Client: My target is the sugar-specific transcriptional regulator TrmB from Haloferacales, possibly just one domain of it: MQQTVPTIEVPGELNSPAAKLVYLYLTTHDGASITDLQDGLEMKKISLYSILGTLSKRGFVRQDEERYHIAN

My starting nanobody, numbered sequentially, is: QVQLQESGGGLVQAGGSLRLSCAASGSTSGIEVTGWYRQAPGKEREFVAGIDSGGNTDYADSVKGRFTISRDNAKNTVYLQMNSLKPEDTAVYYCAVYVFYRSSSGGYKPSLINYWGQGTQVTVSS

In silico complex, binder last:
Amino acid sequence: MQQTVPTIEVPGELNSPAAKLVYLYLTTHDGASITDLQDGLEMKKISLYSILGTLSKRGFVRQDEERYHIAN
Amino acid sequence: QVQLQESGGGLVQAGGSLRLSCAASGSTSGIEVTGWYRQAPGKEREFVAGIDSGGNTDYADSVKGRFTISRDNAKNTVYLQMNSLKPEDTAVYYCAVYVFYRSSSGGYKPSLINYWGQGTQVTVSS
């Protein structure tokens, strides 16, 4: 459960440059697949899955099929 | 709007050290993350290390414990200290910055734009 989710600002509890980039990418694009994130941020899929898992668990991101979005 | 100038590459023997510098100029206030990437011949460019505006760092597994990223805000410069170098570290090293632009400019929604340096060659001989 999250305390707040700013629509255009990075949540303060994101303490990883990689997590910040994934979050910012999703805020500035209309959703993204794992491949979109890999290509856009030049990160390995295993790292992206770990980050997305954490962001989803903390309520910052939701997944619809193969695409990830900022949660409301 | 951001210019990057890398320096510090060169030829070094295995086990040696190098310190790369990435000096940023221009509209630097929006920089959220600075990263180092590398590309060896015939391979895709890969992430090496990153540092964010709050000072948090991240590293690729292949360089953890050997490389250290740091920042000097007074000089707008990010460093990559590379220790215990191995021949497989041979590559062109690029710095990149990721800049967050807020919507006030031009009325468009916020964007995340990256800028790249020209690269600096690191060669580690056995």
């Amino acid at each position: 459960m999250q305390q707040t989710v700013p629509t255009i600002e990075v949540p303060g509890e994101l303490n990883s440059p990689a997590a910040k980039l994934v979050y910012l990418y999703l805020t500035t694009h209309d959703g993204a697949s794992i491949t979109d994130l890999q290509d856009g941020l030049e990160m390995k899929k295993i790292s992206l899955y770990s980050i997305l898992g954490t962001l989803s668990k903390r309520g910052f991101v939701r997944q619809d099929e193969e695409r990830y979005h900022i949660a409301n | 709007q951001v210019q990057l100038q890398e320096s510090g590459g060169g030829l070094v023997q295995a086990g040696g050290s190098l310190r790369l510098s990435c000096a940023a100029s221009g509209s630097t206030s929006g920089i959220e993350v600075t990263g180092w990437y590398r590309q060896a011949p015939g391979k895709e460019r890969e992430f090496v290390a990153g540092i964010d505006s709050g000072g948090n760092t991240d590293y690729a597994d292949s360089v953890k414990g050997r490389f250290t990223i740091s920042r000097d805000n007074a000089k707008n410069t990010v460093y990559l200290q590379m220790n215990s170098l191995k021949p497989e570290d041979t590559a062109v090293y690029y710095c990149a910055v990721y800049v967050f632009y807020r919507s006030s400019s031009g009325g468009y929604k916020p964007s995340l734009i990256n800028y790249w340096g020209q690269g600096t060659q690191v060669t580690v001989s056995s």

Consultant: Every structure and effect here comes from comparing computed models, not from measurement.

Client: Can you tell me how binding shifts, if at all, with Ile51Trp plus Phe100Asn?

Consultant: It is predicted to shift downward. The binder's Phe100, in CDR3, rests against the target's Leu24 and Thr28, while Ile51 in CDR2 only grazes target Pro17. The mutant has no reliable placement. A small polar amide probably covers that greasy patch poorly, though the bulky tryptophan could also be responsible.

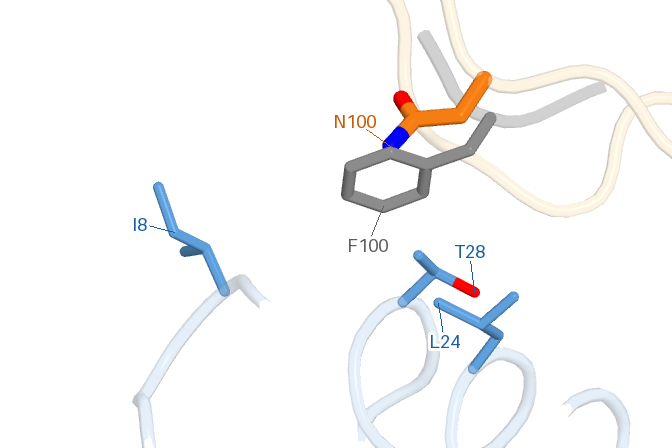
Phe100Asn overlaid on the earlier pose near Ile8, Leu24 and Thr28, with the old side chain gray, the new one orange and target residues blue. Dashes in these pictures mark polar contacts in a single prediction; the description keeps to bonds found in a majority of the models.

Client: Suppose someone swaps in Asn56Gly and Arg102Glu. Is that an upgrade?

Consultant: No, a predicted downgrade. Asn56 in CDR2 touches the target's Asn15, and Arg102 in CDR3 forms a salt bridge with its Glu9. One mutation removes a side chain and the other reverses a charge, so either could explain why the model no longer settles on a pose.

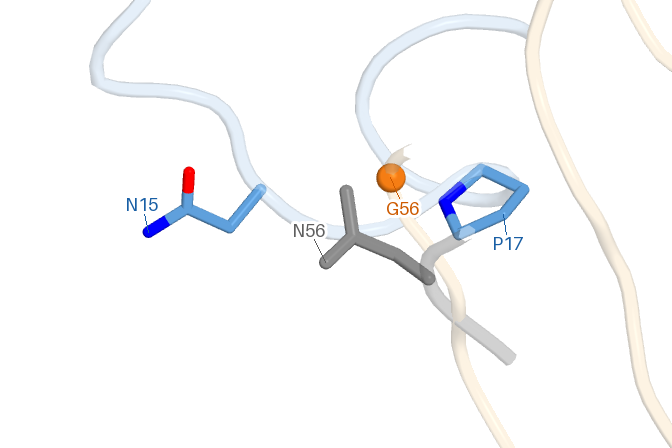
Asn56Gly beside the target's Asn15 and Pro17.

Client: Asp58Leu: keep or toss, binding-wise?

Consultant: Toss; predicted binding worsens. Asp58 in CDR2 lies against the target's Pro17, and with leucine the docking becomes uncertain. Leucine might seem a good partner for proline, but this spot apparently prefers a short polar group.

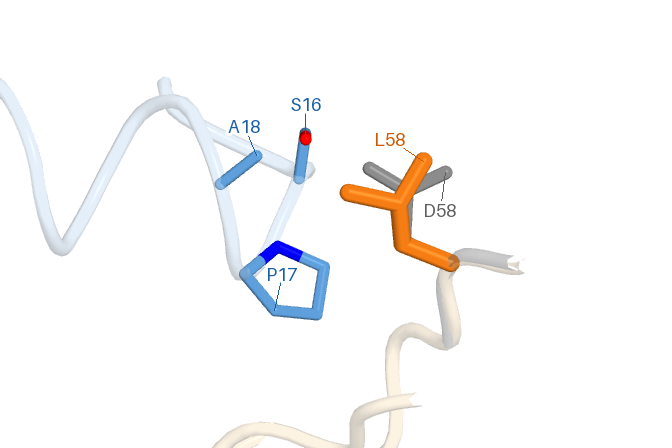
Asp58Leu overlaid on the earlier pose near target Ser16, Pro17 and Ala18.

Client: Is Tyr98Leu likely to be harmful to binding?

Consultant: Yes, likely harmful, according to the model. Tyr98 in CDR3 leans on the target's Leu21, and the mutant finds no convincing fit. Leucine is still hydrophobic, so the ring's reach or flat shape may be what matters.

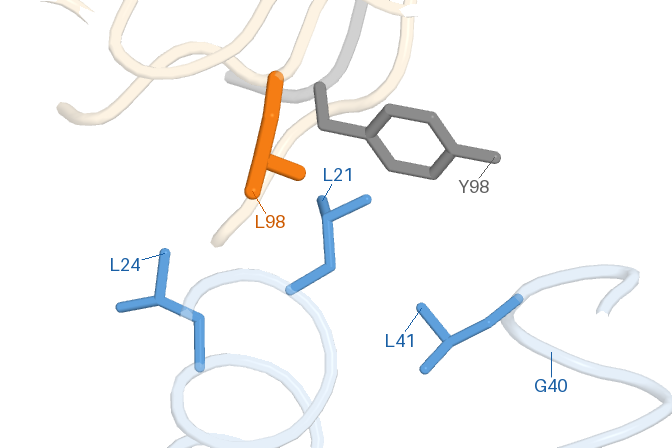
Tyr98Leu with target Leu21, Leu24, Gly40 and Leu41.

Client: I'm deciding whether to order Gly50Leu with Leu112Met. Does it bind better or worse than the baseline?

Consultant: Better; predicted binding improves, making this the new baseline. Gly50 in CDR2 hardly reaches the target's Pro17, whereas leucine nestles against Pro17 and Ala18, plausibly filling a gap. In CDR3, residue 112 trades target Leu24 for Tyr25. The pose also moves, and the binder's Asp52 stops packing against target Lys20. Neither mutation can take sole credit.

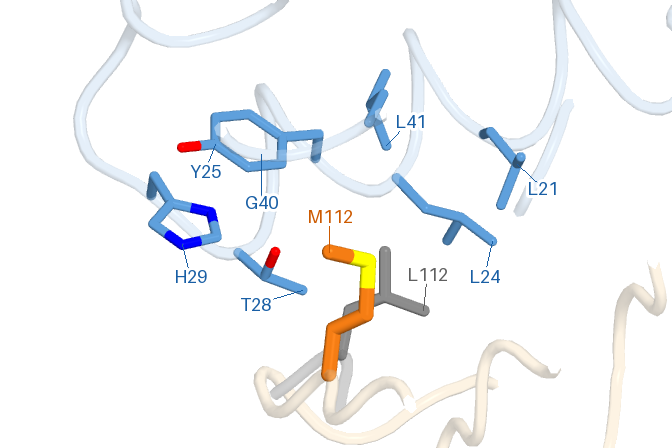
Leu112Met among target residues including Leu24, Tyr25 and His29.

Client: If Tyr98Phe is made, would you call the result a stronger or weaker binder?

Consultant: Stronger, in the prediction, so it joins the baseline. In the shifted pose, Tyr98 touches the target's Leu21 and hydrogen-bonds to the backbone of Leu41. Phenylalanine gives up that bond and presses against both leucines. The binder's Leu50 also gains target Leu21, and Phe100 gains Thr28. This site seems to favor a ring without the hydroxyl.

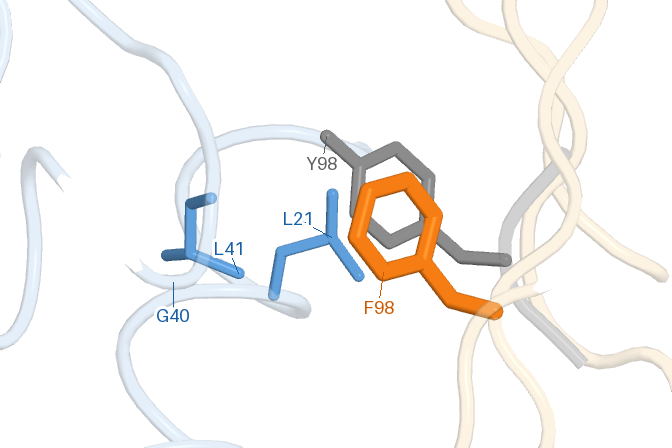
Tyr98Phe beside target Leu21, Gly40 and Leu41.

Client: How does binding shift with Glu32Gln?

Consultant: Downward, as modelled. Glu32 in CDR1 makes a salt bridge with the target's Lys20; neutral glutamine lies against Leu24 instead. The binder's Tyr101 picks up target Val5, but framework Glu46 loses its packing against target Lys44. Either the lost charge or the rearrangement could be the cost.

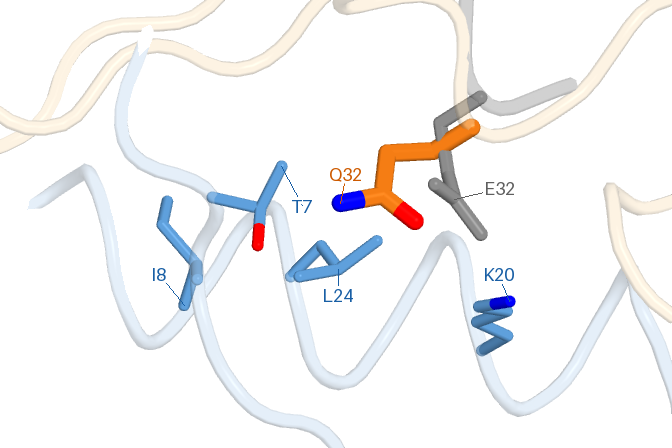
Glu32Gln with target Thr7, Ile8, Lys20 and Leu24.

Client: Would swapping in Asp58Pro and Tyr108Leu be an upgrade?

Consultant: No, a large predicted downgrade. Asp58 now sits against the target's Ser16 and Pro17, hydrogen-bonding to Ser16 and the Ala18 backbone. Tyr108 in CDR3 covers target Val5. The mutant cannot be placed reliably. Aspartate suits the exposed backbone at a helix's start, and proline, like leucine, cannot offer those bonds, though losing the tyrosine may contribute.

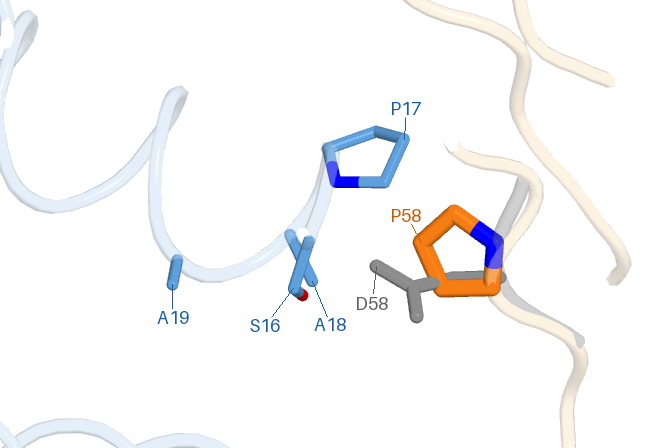
Asp58Pro overlaid on the earlier pose near target Ser16, Pro17, Ala18 and Ala19.

Client: Val33Asp: keep or toss?

Consultant: Toss; predicted binding worsens sharply. Val33 in CDR1 meets the target's Leu21, and aspartate leaves the pose unresolved. Burying a charge against leucine is probably too costly, even with the target's Lys20 nearby.

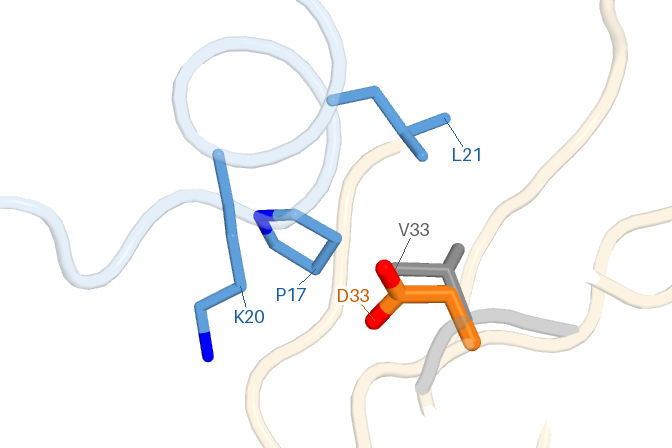
Val33Asp overlaid on the earlier pose near target Pro17, Lys20 and Leu21.

Client: Is Phe100Asn with Met112Thr likely to be harmful?

Consultant: Yes, likely very harmful in the model. Phe100 spans the target's Ile8, Leu21, Leu24 and Thr28, while Met112 reaches Tyr25 and His29. No dependable docking remains. Both replacements are smaller and more polar, presumably uncovering the helix face. Asn100 again appears in a losing pair, but its own share is not isolated.

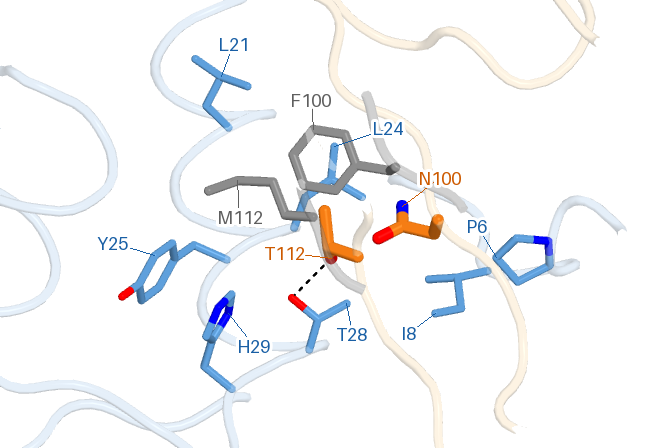
Phe100Asn and Met112Thr with target residues including Ile8, Leu21, Leu24, Tyr25 and His29.

Client: If I order Leu50Gly with Phe98Tyr, does it bind better or worse than the baseline?

Consultant: Far worse; predicted binding drops steeply. These reversions remove Leu50 from the target's Pro17, Ala18 and Leu21, and return a hydroxyl to the ring between Leu21 and Leu41. The placement turns uncertain. Met112 is still present, so it apparently cannot hold the improved interface alone.

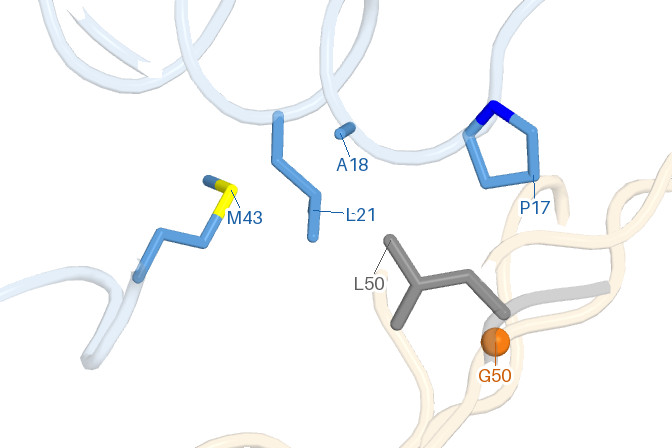
Leu50Gly near target Pro17, Ala18, Leu21 and Met43.

Client: Would Ser29Phe plus Glu32Ser make a stronger or weaker binder?

Consultant: Stronger, by prediction, and this becomes the baseline. Residue 29 in CDR1 has no lasting target contact before or after, and Ser32 gives up the Lys20 salt bridge without a replacement. The gains are elsewhere: the binder's Ile31 meets target Ile8 and Leu24, and Tyr108 meets Pro6. CDR1 may be settling differently, through either mutation. That salt bridge looks dispensable here, so lost charge alone may not explain the glutamine result.

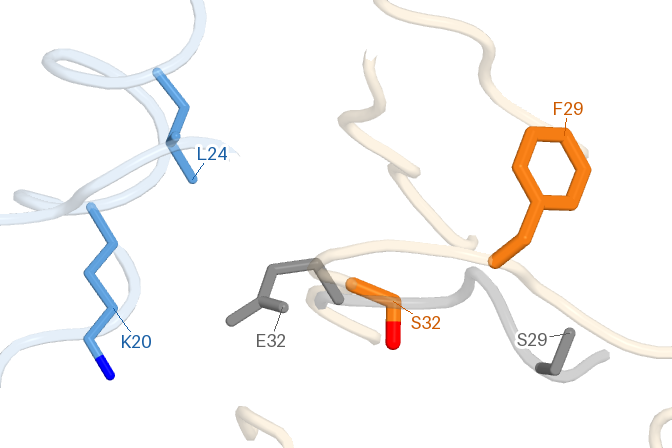
Glu32Ser and Ser29Phe with target Lys20 and Leu24.

Client: Does binding shift at all with Arg102Lys?

Consultant: It doesn't shift appreciably in the model, so Arg102 stays. Arginine now lies along the target's Pro6 and Thr7, hydrogen-bonding to the Thr7 backbone. Lysine loses the bond but keeps the packing and adds Ile8, which the binder's Pro110 also reaches. These changes seem to cancel out.

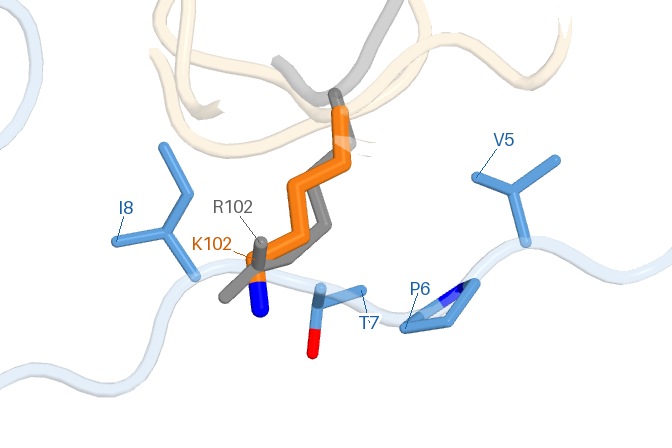
Arg102Lys beside target Val5, Pro6, Thr7 and Ile8.

Client: Suppose someone swaps in Asn56Gly alone. An upgrade?

Consultant: No, a major predicted downgrade. Asn56 rests against the target's Asn15 and Pro17, and with glycine the model finds no trustworthy arrangement. This time the mutation is isolated. It probably both removes contact surface and loosens CDR2.

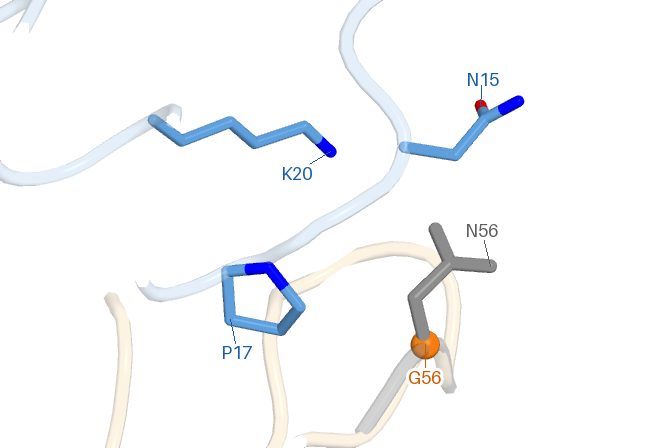
Asn56Gly overlaid on the earlier pose near target Asn15, Pro17 and Lys20.

Client: Ile51Met with Pro110Ser: keep or toss?

Consultant: Toss; computed binding worsens. Residue 51 only brushes the target's Pro17 either way. Pro110 in CDR3 touches target Thr27 and Thr28, whereas serine keeps only Thr28, and Arg102 slips off Pro6. The binder's Asp52 gains packing against Lys20 and its Asn114 bonds to the Gly40 backbone, apparently without compensating. Proline's rigidity may support the loop, though methionine could share the blame.

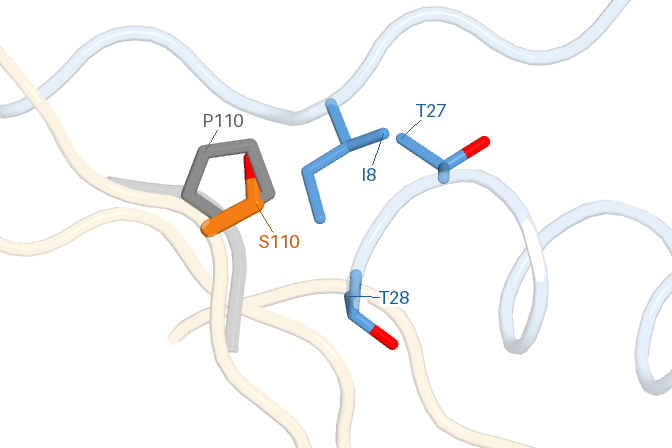
Pro110Ser with target Ile8, Thr27 and Thr28.

Client: Is Asn56Lys with Tyr101His likely to hurt binding?

Consultant: Yes, it is expected to. Lys56 still meets the target's Asn15 and Pro17, and residue 101 in CDR3 only skims Ile8 in both forms, so direct contacts explain little. The same Asp52 and Asn114 contacts appear, but Arg102 loses its bond to target Thr7 and Pro110 leaves Thr27, suggesting that CDR3 is disturbed.

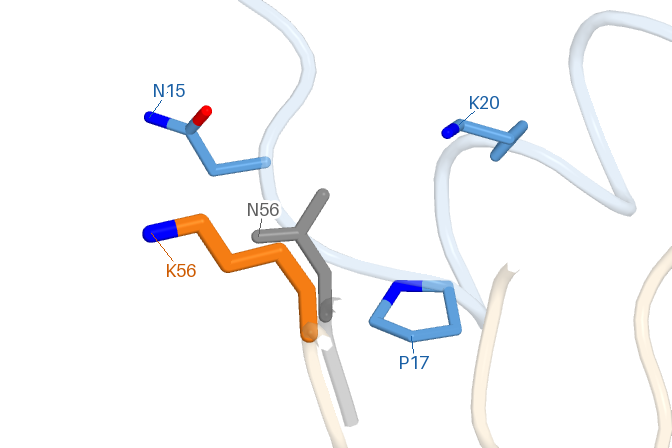
Asn56Lys beside target Asn15, Pro17 and Lys20.

Client: I'm considering ordering Tyr101Thr. Is it better or worse than the baseline?

Consultant: Much worse; predicted binding falls a long way. Threonine, like tyrosine, scarcely touches the target's Ile8. Yet Arg102 again loses its Thr7 bond, and Pro110 loses Thr27. Since histidine here accompanies the same losses, the tyrosine may brace CDR3 so that its neighbors reach the target.

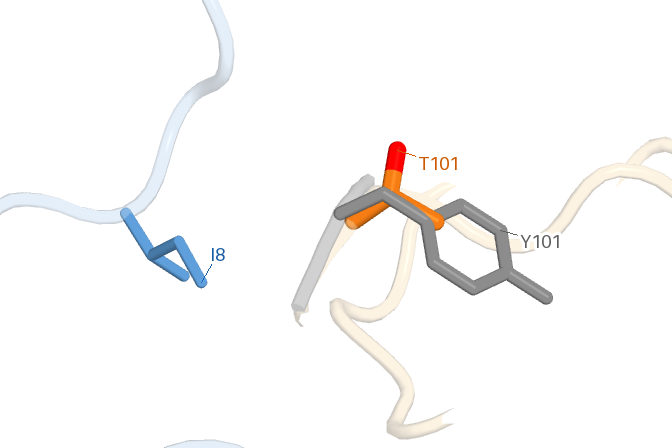
Tyr101Thr near the target's Ile8.

Client: If Ile31Arg and Tyr108His are made, is the binder stronger or weaker?

Consultant: Far weaker, as predicted. Ile31 fits against the target's Ile8 and Leu24, whereas arginine brings a positive charge close to Lys20, probably causing repulsion. His108 lets go of target Val5 and Pro6. The binder's Phe100 and Pro110 gain Ile8, but framework Arg45 loses its salt bridge to Glu42, Asp58 its packing on Ala18, and Arg102 its Thr7 bond. Both mutations could contribute.

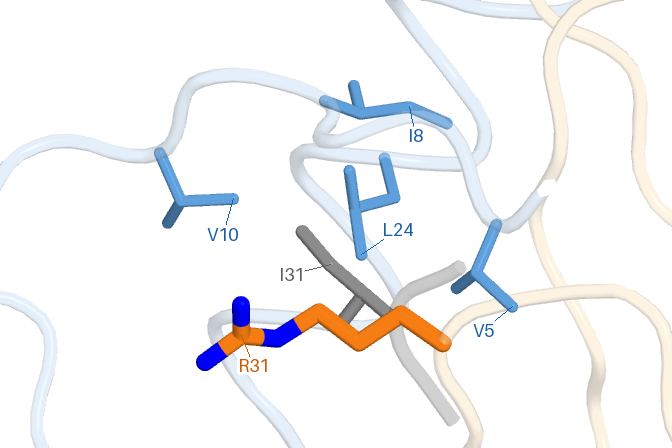
Ile31Arg with target Val5, Ile8, Val10 and Leu24.

Client: Which design comes out best overall?

Consultant: The one carrying Ser29Phe, Glu32Ser, Gly50Leu, Tyr98Phe and Leu112Met. It is predicted to bind far better than the start, with a confidently modelled interface: QVQLQESGGGLVQAGGSLRLSCAASGSTFGISVTGWYRQAPGKEREFVALIDSGGNTDYADSVKGRFTISRDNAKNTVYLQMNSLKPEDTAVYYCAVFVFYRSSSGGYKPSMINYWGQGTQVTVSS

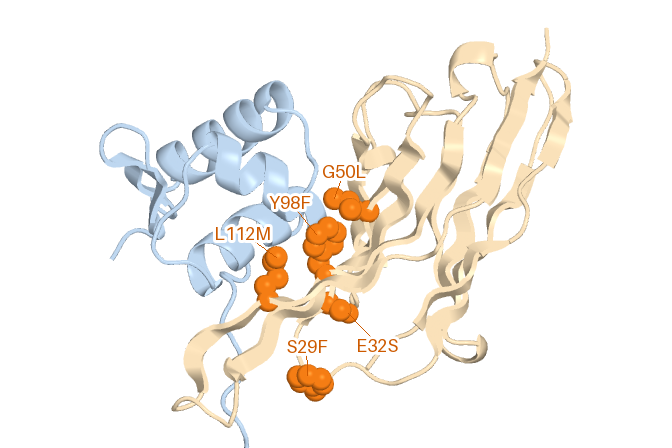
The final complex, with the target pale blue, the binder pale orange and side chains that differ from the start as orange spheres.

Client: What does this target want from a binder?

Consultant: The predictions favor hydrophobic cover around the target's Leu21 and Leu24, supplied by the binder's Ile31, Val33, Leu50, Phe98 and Phe100, with Met112 reaching Tyr25 and His29. At 98, phenylalanine is preferred to tyrosine, and tyrosine to leucine.

Around that core, they favor Asn56 and Asp58 at the target's Asn15 to Ala18, arginine or lysine at 102 and Tyr108 along its N-terminal stretch, Pro110 against Thr27 and Thr28, and Tyr101 as a probable loop support. The modelled salt bridges join binder Asp52, Arg45 and Glu46 to target Lys20, Glu42 and Lys44, respectively, though none is tested by mutation.

They disfavor charged or small polar residues in the core, positive charge at 31 near Lys20, glycine at 56, and replacements at 58 that cannot hydrogen-bond.